# Reading a nanobody interface through its substitutions

A phenylalanine, set beside a proline in a loop, marks the site this nanobody is modelled to cover on a gamma-glutamylcyclotransferase family protein from Gammaproteobacteria. Nothing here rests on measurement: every structure and outcome is predicted.

Target sequence: MNLEHLVAVYGSLKRGHFNHDLLNGAEFVGEDWLFEFTLYDLGPFPAVKRHPSEGVLVEIYRVTNQQLHRLDQLEGFDSEAPHKSFYLRVEVESSYGPVWVYEYNREVEPERLIGTGNWDLT

Starting nanobody: EVQLVESGGGLVQPGRSLTLSCAASGFVDDIYFDGWYRQAPGKQRELVAAIMDFIPAYADSVKGRFTISRDNAKNSIYLQMNSLRPEDTALYYCARFYDDNNKIKEVWGQGTQVTVSS

Backbone model:
């Protein structure tokens, strides 16, 4: 029975970003680079696609089941209808063990690539 | 083709309320972001409130005072602004981001002026 989860965030949920309050009370575990994903800019928030890269910088948080449900709502993940979801929640390995990542479930133009792997408001 | 038209701005005294409306024309299926931005003179445009799917989020400066909502039947987005302060003075824009045939589309309104002054 998993009462807690590790979630790797790369966008608006990061500290100092617009949606970070959904992680209030969650333990910050650490930073990592995820090499299975490529990072893209959608405008108000970013996306990752499962393609090898030089790394996507993530913050990893330990969250409760209730917090994970709230993150699913933010990301538009519906476990009962994955094909309709805006983002899919997938599990990958990190330096801290298995983590959840929200992977964009639409196509993205190659020109939106963020080559640094770090989405920043600046 | 989608167009956005803001309304409801005006001159109000501090502590008063305004409701901004954003009427969208044209039908789209895959809206992933509706938001209100503002730009004060000499400042960069900033995101004030947004809905991604059904979860609203707010800038720290407006939390507890502003409420964003969406009415899909009327194809409209609203911003309820309570307890207005002089620093809320800005040109307010709505923006919609949606997916059209696997291409990201963005559309912006022309803006509506909110001025908070005694």
């Amino acid at each position: 029975m998993n009462l807690e989860h590790l979630v790797a965030v790369y966008g608006s949920l990061k500290r100092g970003h617009f949606n970070h309050d959904l992680l209030n009370g969650a333990e910050f575990v650490g930073e990592d680079w995820l090499f299975e994903f490529t990072l893209y800019d959608l405008g108000p928030f970013p996306a990752v696609k499962r393609h090898p890269s030089e790394g996507v910088l993530v913050e990893i948080y330990r969250v409760t089941n209730q917090q994970l449900h709230r993150l699913d709502q933010l990301e538009g993940f519906d476990s009962e209808a994955p094909h309709k979801s805006f983002y899919l929640r997938v599990e990958v390995e990190s330096s801290y063990g298995p983590v959840w990542v929200y992977e964009y479930n639409r196509e993205v133009e190659p020109e939106r690539l963020i080559g640094t792997g770090n989405w920043d408001l600046t | 083709e989608v167009q956005l038209v803001e309304s409801g701005g005006g001159l109000v005294q501090p502590g008063r309320s305004l409701t901004l409306s954003c009427a969208a024309s044209g039908f789209v299926d895959d809206i992933y972001f509706d938001g209100w931005y503002r730009q004060a003179p000499g400042k960069q445009r900033e995101l004030v409130a947004a809905i991604m799917d059904f979860i609203p989020a707010y800038a720290d400066s407006v939390k507890g005072r502003f409420t964003i909502s969406r009415d899909n039947a009327k194809n409209s987005i609203y911003l309820q602004m309570n307890s207005l302060r002089p620093e809320d003075t800005a040109l307010y824009y709505c923006a919609r981001f949606y997916d059209d045939n696997n291409k990201i589309k963005e559309v912006w309104g022309q803006g509506t002026q909110v001025t908070v002054s005694s």

That phenylalanine is target F45, flanked in the starting model by binder Y32, F33 and M52. Numbering runs sequentially along each chain and follows no antibody scheme. Every substitution is in the binder and is compared with the baseline, the best design so far.

## The hydrophobic surface

What does I104->V do in CDR3? The calculation is indifferent, so isoleucine stays. It rests against target L42 and R112 and hydrogen-bonds through its backbone to E109, whereas valine only grazes target L42 and Y104. Those isoleucine contacts appear dispensable here.

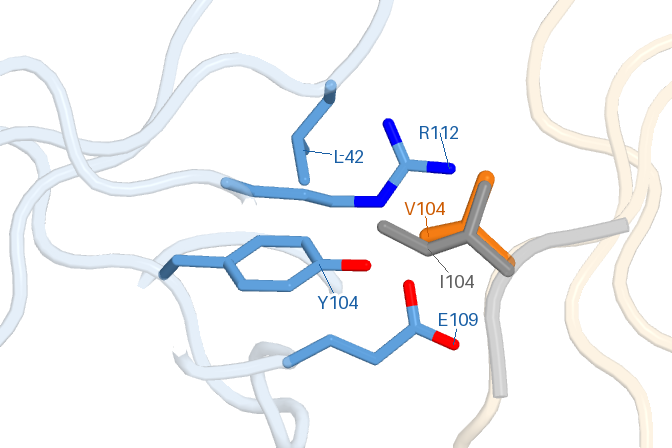
I104->V, with the old side chain in gray, the new one in orange, and target L42, Y104, E109 and R112 in blue. Dashes in these pictures mark polar contacts in a single prediction; the discussion ignores those that don't recur across predictions.

How does M52->G fare in CDR2? It gives a poorer predicted binder and is dropped. Methionine lies against target F45 and L74, and glycine has no side chain to cover them. Lost hydrophobic packing is a likely cause, although the variant cannot be placed reliably.

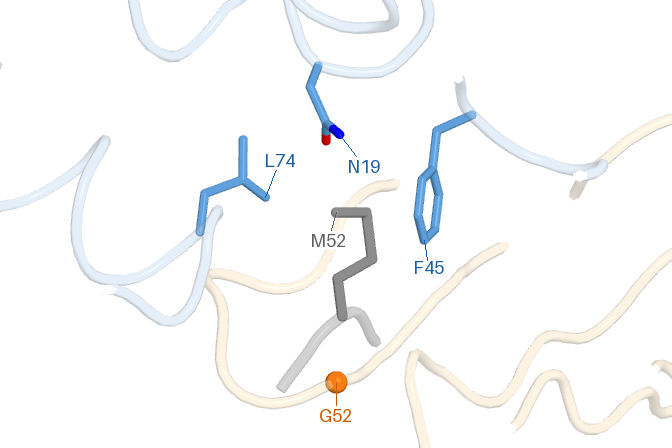
M52->G near target N19, F45 and L74, with the variant laid onto the earlier design's pose.

And A57->L, in the same loop? The calculation disfavors it, and alanine remains. Its methyl group meets target F18, where leucine may be too bulky. The variant's pose is too uncertain to confirm any crowding.

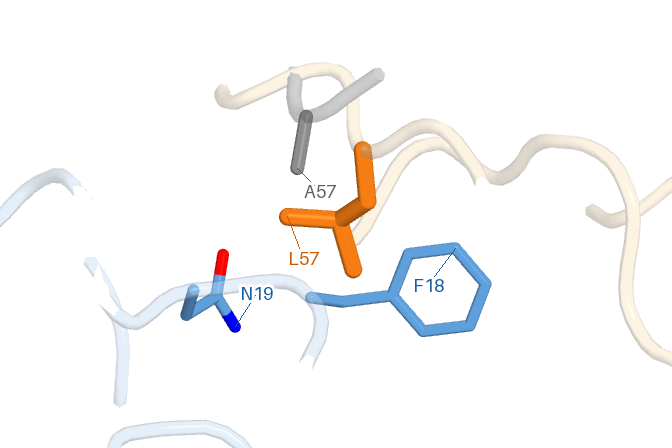
A57->L beside target F18 and N19.

What follows from Y32->W in CDR1? Predicted binding is about the same, and the baseline stands. Tryptophan keeps tyrosine's contacts with target F45 and F86 and adds L42, while binder D30 and N102 also gain contacts. Touching more of the target does not by itself improve a design.

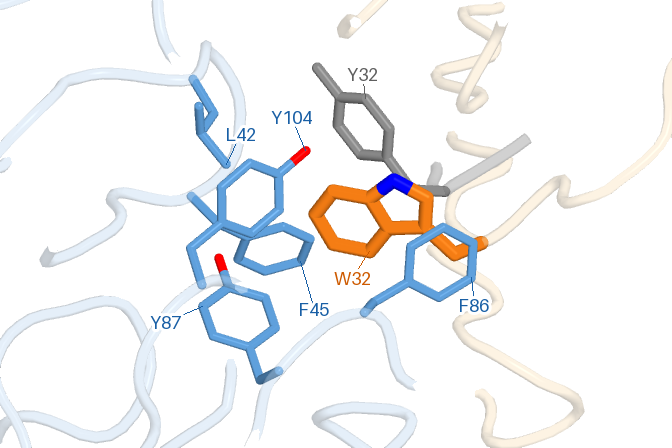
Y32->W among target L42, F45, F86, Y87 and Y104.

## CDR3 and the target's loops

How does the calculation treat N102->R? It has no real preference, so asparagine stays. Packing against target E107 gives way to a hydrogen bond with the backbone of target N105. Arginine also brings positive charge near target R106, which may offset the new bond.

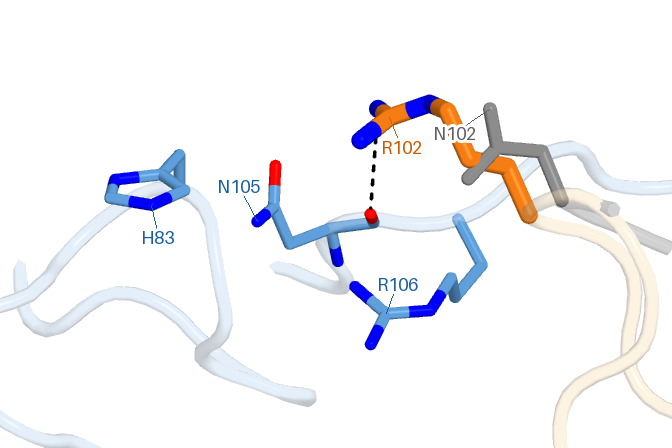
N102->R near target H83, N105 and R106, with the old binder laid onto the new pose.

What about F97->E? It is disfavored by the calculation and set aside. Phenylalanine sits against target P44, a common pairing of aromatic and proline rings. The variant has no trustworthy pose, but a carboxylate would plausibly lose water here without finding a polar partner.

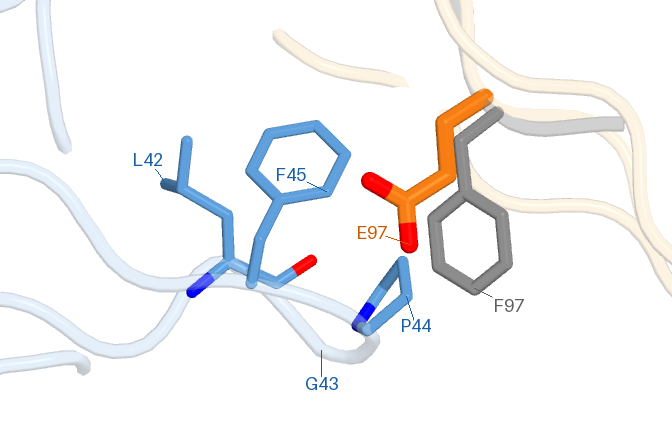
F97->E beside target L42, G43, P44 and F45.

## CDR2 and its neighbors

What is the effect of D53->N? The result is a far better predicted binder and becomes the baseline. Aspartate only brushes target Q73 and G76, while asparagine hydrogen-bonds to the backbone of L74, near the end of a target helix. Binder A50 also gains packing against target F18, and binder D99 against target R106.

The two side chains are similar in size, but the amide is neutral and can donate a hydrogen bond. Either property could help near a helix end, where backbone carbonyls are often exposed.

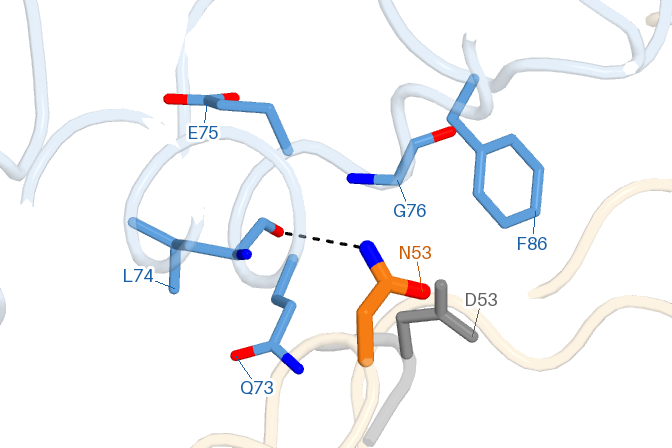
D53->N near target Q73, L74, E75, G76 and F86.

Does A57->S change the prediction? Hardly, and alanine is kept. Serine preserves the contact with target F18 and adds a hydrogen bond to N19. Together with the leucine trial, this suggests that small size matters more here than polarity.

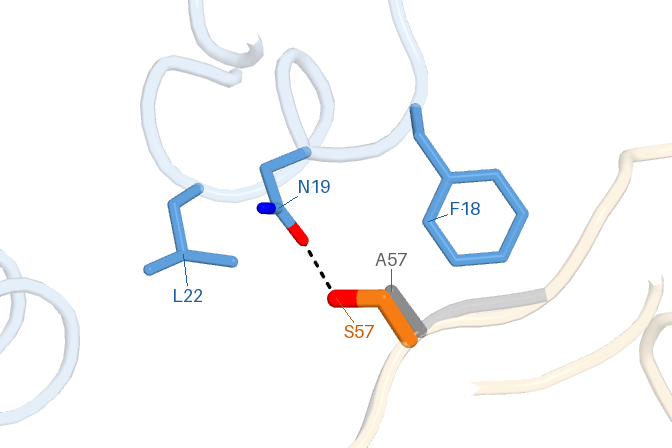
A57->S beside target F18, N19 and L22.

Where does N53->E lead? To a poorer predicted binder, so asparagine remains. Glutamate lies against target L74 and G76 but loses the hydrogen bond to the backbone. Both acidic residues trail asparagine, suggesting that negative charge suits this spot badly.

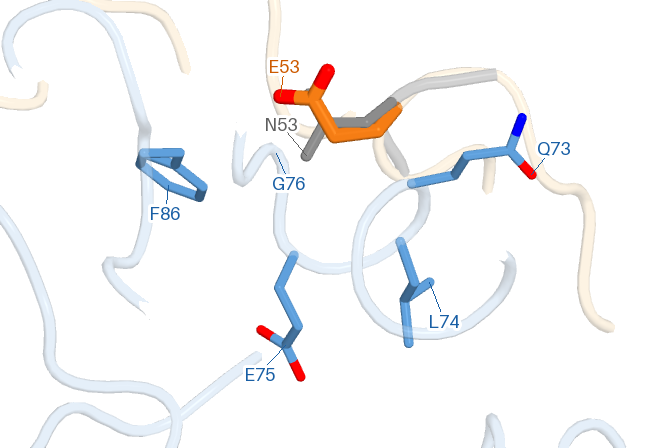
N53->E near target Q73, L74, E75, G76 and F86.

## Around the target's F86

How does Y32->L compare? It is favored by the calculation and joins N53 in the baseline. Tyrosine at this stage touches target F45, F86 and Y87, and leucine keeps F45 and F86. Since tryptophan brings no gain, a compact aliphatic group may fit these rings more comfortably, though the contacts alone do not explain the improvement.

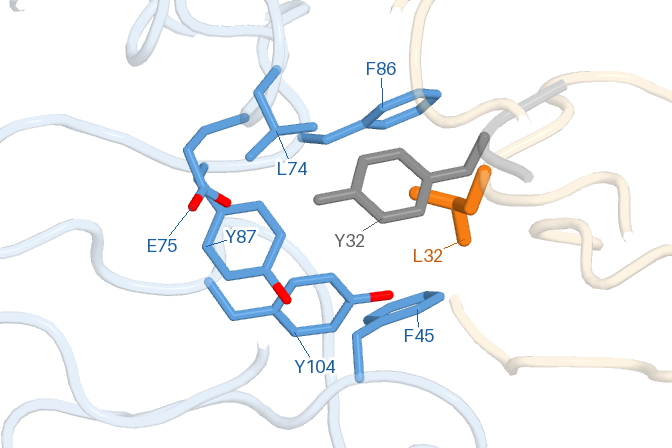
Y32->L among target F45, L74, E75, F86, Y87 and Y104.

What happens with N53->G? Predicted binding holds about level, and the baseline is unchanged. Glycine gives up the hydrogen bond to target L74 and the packing against F86, merely skimming Q73 and L74. Binder L32, M52 and N102 gain contacts that may compensate. The bond is apparently optional, so removing aspartate's charge may account for much of the earlier gain.

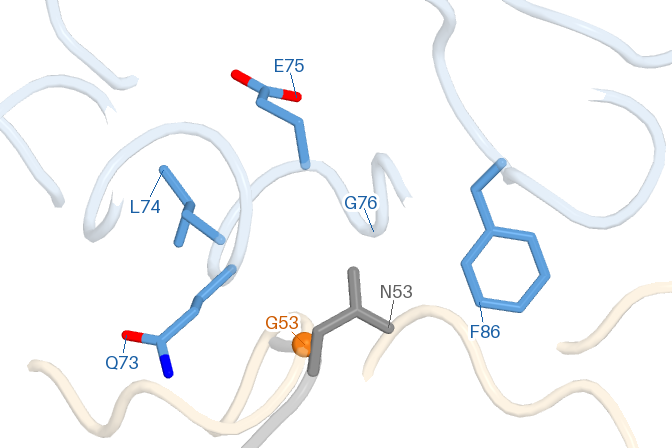
N53->G near target Q73, L74, E75, G76 and F86.

What does I31->M bring to CDR1? A poorer predicted binder, which is not carried forward. Both residues make only glancing contact with target F86, and binder M52 even gains packing against target L74. The contacts leave this result unexplained.

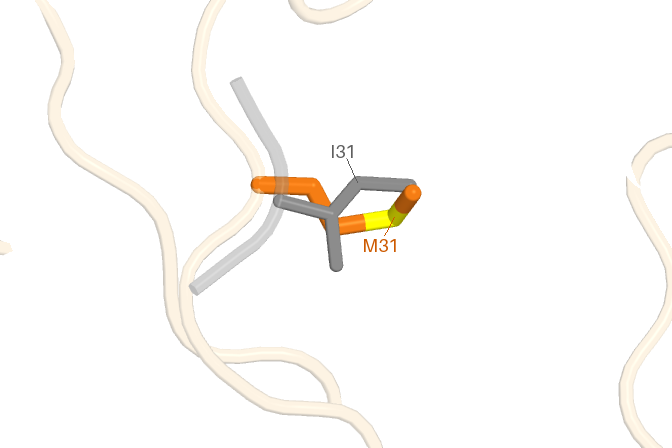
I31->M, with no target residue close enough to be drawn.

## Polar edges of the site

How does N102->G turn out? It is roughly neutral in the calculation, so asparagine stays. Packing against target E107 fades to light contact with E107, V108 and E109. Binder D99 loses its packing and salt bridge with target R106, while the backbone of binder I104 gains a hydrogen bond to target E109. This edge seems able to trade one interaction for another.

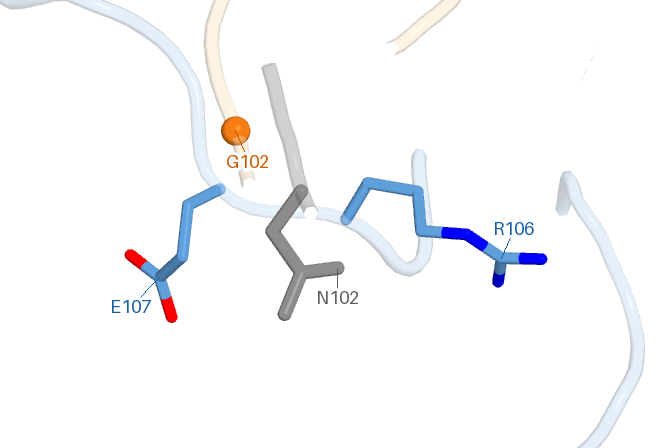
N102->G beside target R106 and E107.

What is the outcome of N53->R? The calculation disfavors it, and the baseline holds. Like asparagine, arginine bonds to the backbone of target L74 and touches F86, and it adds packing and a hydrogen bond at target E75. These contacts do not explain the decline. Every charged residue tried here trails asparagine while glycine matches it, so the cost of partly burying a charge is a reasonable inference.

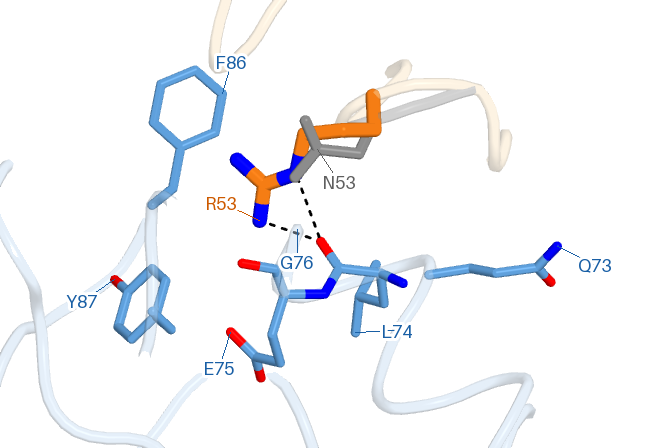
N53->R near target Q73, L74, E75, G76, F86 and Y87.

## Around the target's F18 and P44

What comes of Y58->K in CDR2? It makes a far poorer predicted binder and is discarded. Neither residue does more than graze target F18, but binder A50 loses its packing against that ring. Tyrosine may support the local shape of the nanobody, since its direct contact cannot account for so large an effect.

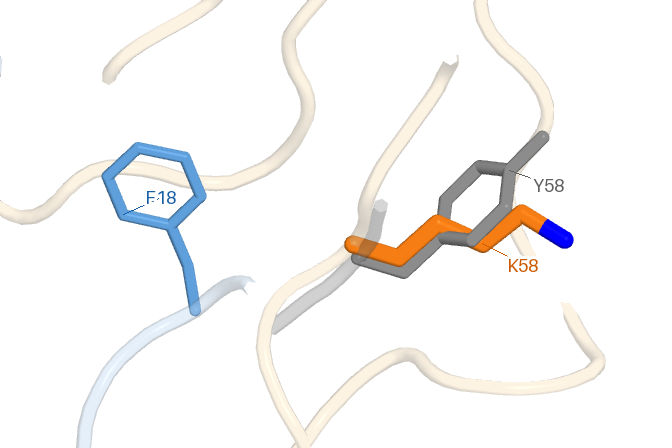
Y58->K near target F18.

How does F33->I perform in CDR1? It is disfavored by the calculation, so phenylalanine stays. Isoleucine still meets target P44 and F45 and also reaches F18, while binder A50 loses contact with that ring. A flat aromatic side chain may match this surface better than a branched one.

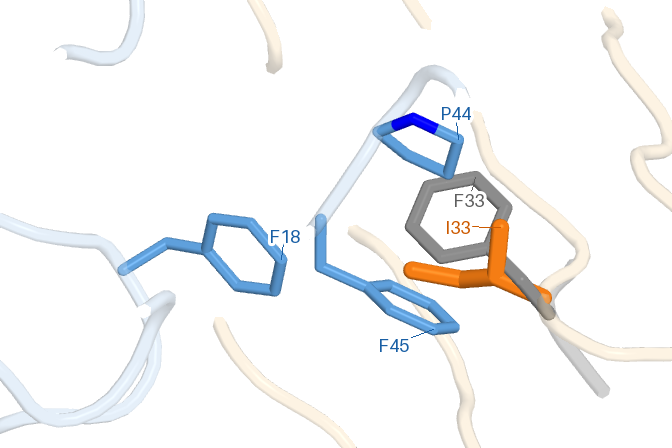
F33->I among target F18, P44 and F45.

## The flanks of CDR2 and CDR3

What does the calculation make of F54->G? It favors the substitution, which enters the baseline. Phenylalanine has no persistent target contact, and glycine only brushes target Q73. The gains lie elsewhere: binder L32 meets target Y104, binder M52 meets target L74, and the backbone of binder N53 hydrogen-bonds to target Q73. Glycine's conformational freedom may let CDR2 settle closer.

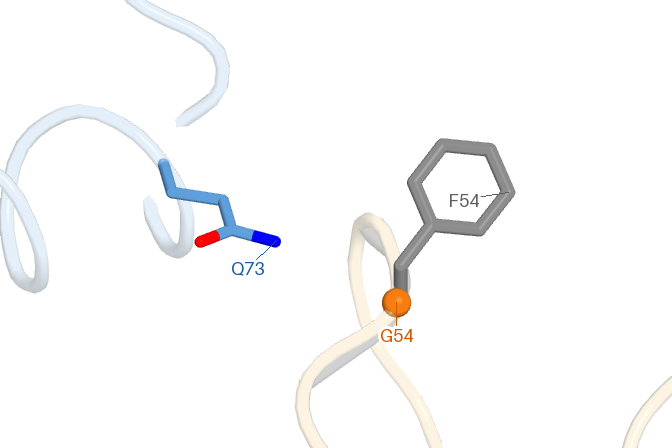
F54->G beside target Q73.

And D99->E? It yields a poorer predicted binder, so aspartate is retained. Both acids lie against target R106 and form a salt bridge with it. With glutamate, however, binder N102 loses its packing and backbone hydrogen bond with target E107, and target Y104 contacts binder I104 in place of L32. The extra methylene may preserve the ion pair at the price of shifting CDR3.

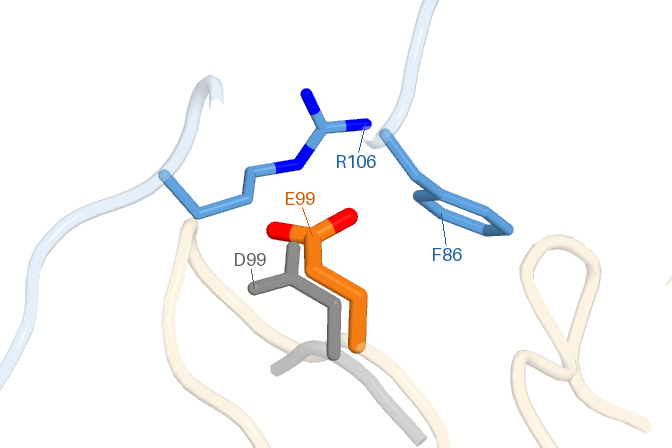
D99->E near target F86 and R106.

## The whole interface

The best design of the series carries Y32->L + D53->N + F54->G. It is a far better predicted binder than the start, and its interface is modelled with confidence.

Its sequence: EVQLVESGGGLVQPGRSLTLSCAASGFVDDILFDGWYRQAPGKQRELVAAIMNGIPAYADSVKGRFTISRDNAKNSIYLQMNSLRPEDTALYYCARFYDDNNKIKEVWGQGTQVTVSS

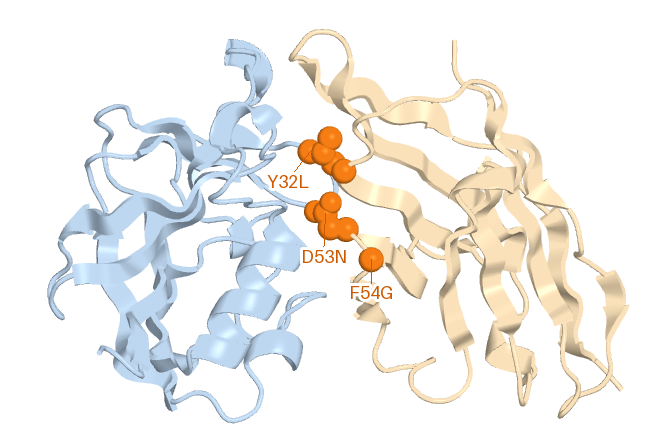
The final complex, with the target in pale blue, the binder in pale orange, and side chains that differ from the start as orange spheres.

The predictions favor hydrophobic cover around target P44 and F45: leucine at binder position 32, phenylalanine at 33 and 97, and methionine at 52. At the target helix bearing Q73 and L74, they favor an uncharged binder residue at 53, either asparagine or glycine, and glycine at 54, which is tried only alongside N53. Near target F18, they prefer a small residue at binder 57 and the existing tyrosine at 58. Opposite target R106, aspartate at 99 is favored over glutamate.

Binder D30, L47, A50, I55 and K63 also contact the target, but no trial tests them. Positions 102 and 104 tolerate the substitutions tried. The predictions argue against charge at 53, glutamate at 97, glycine at 52, bulk at 57, isoleucine at 33, methionine at 31 and, most strongly, lysine at 58.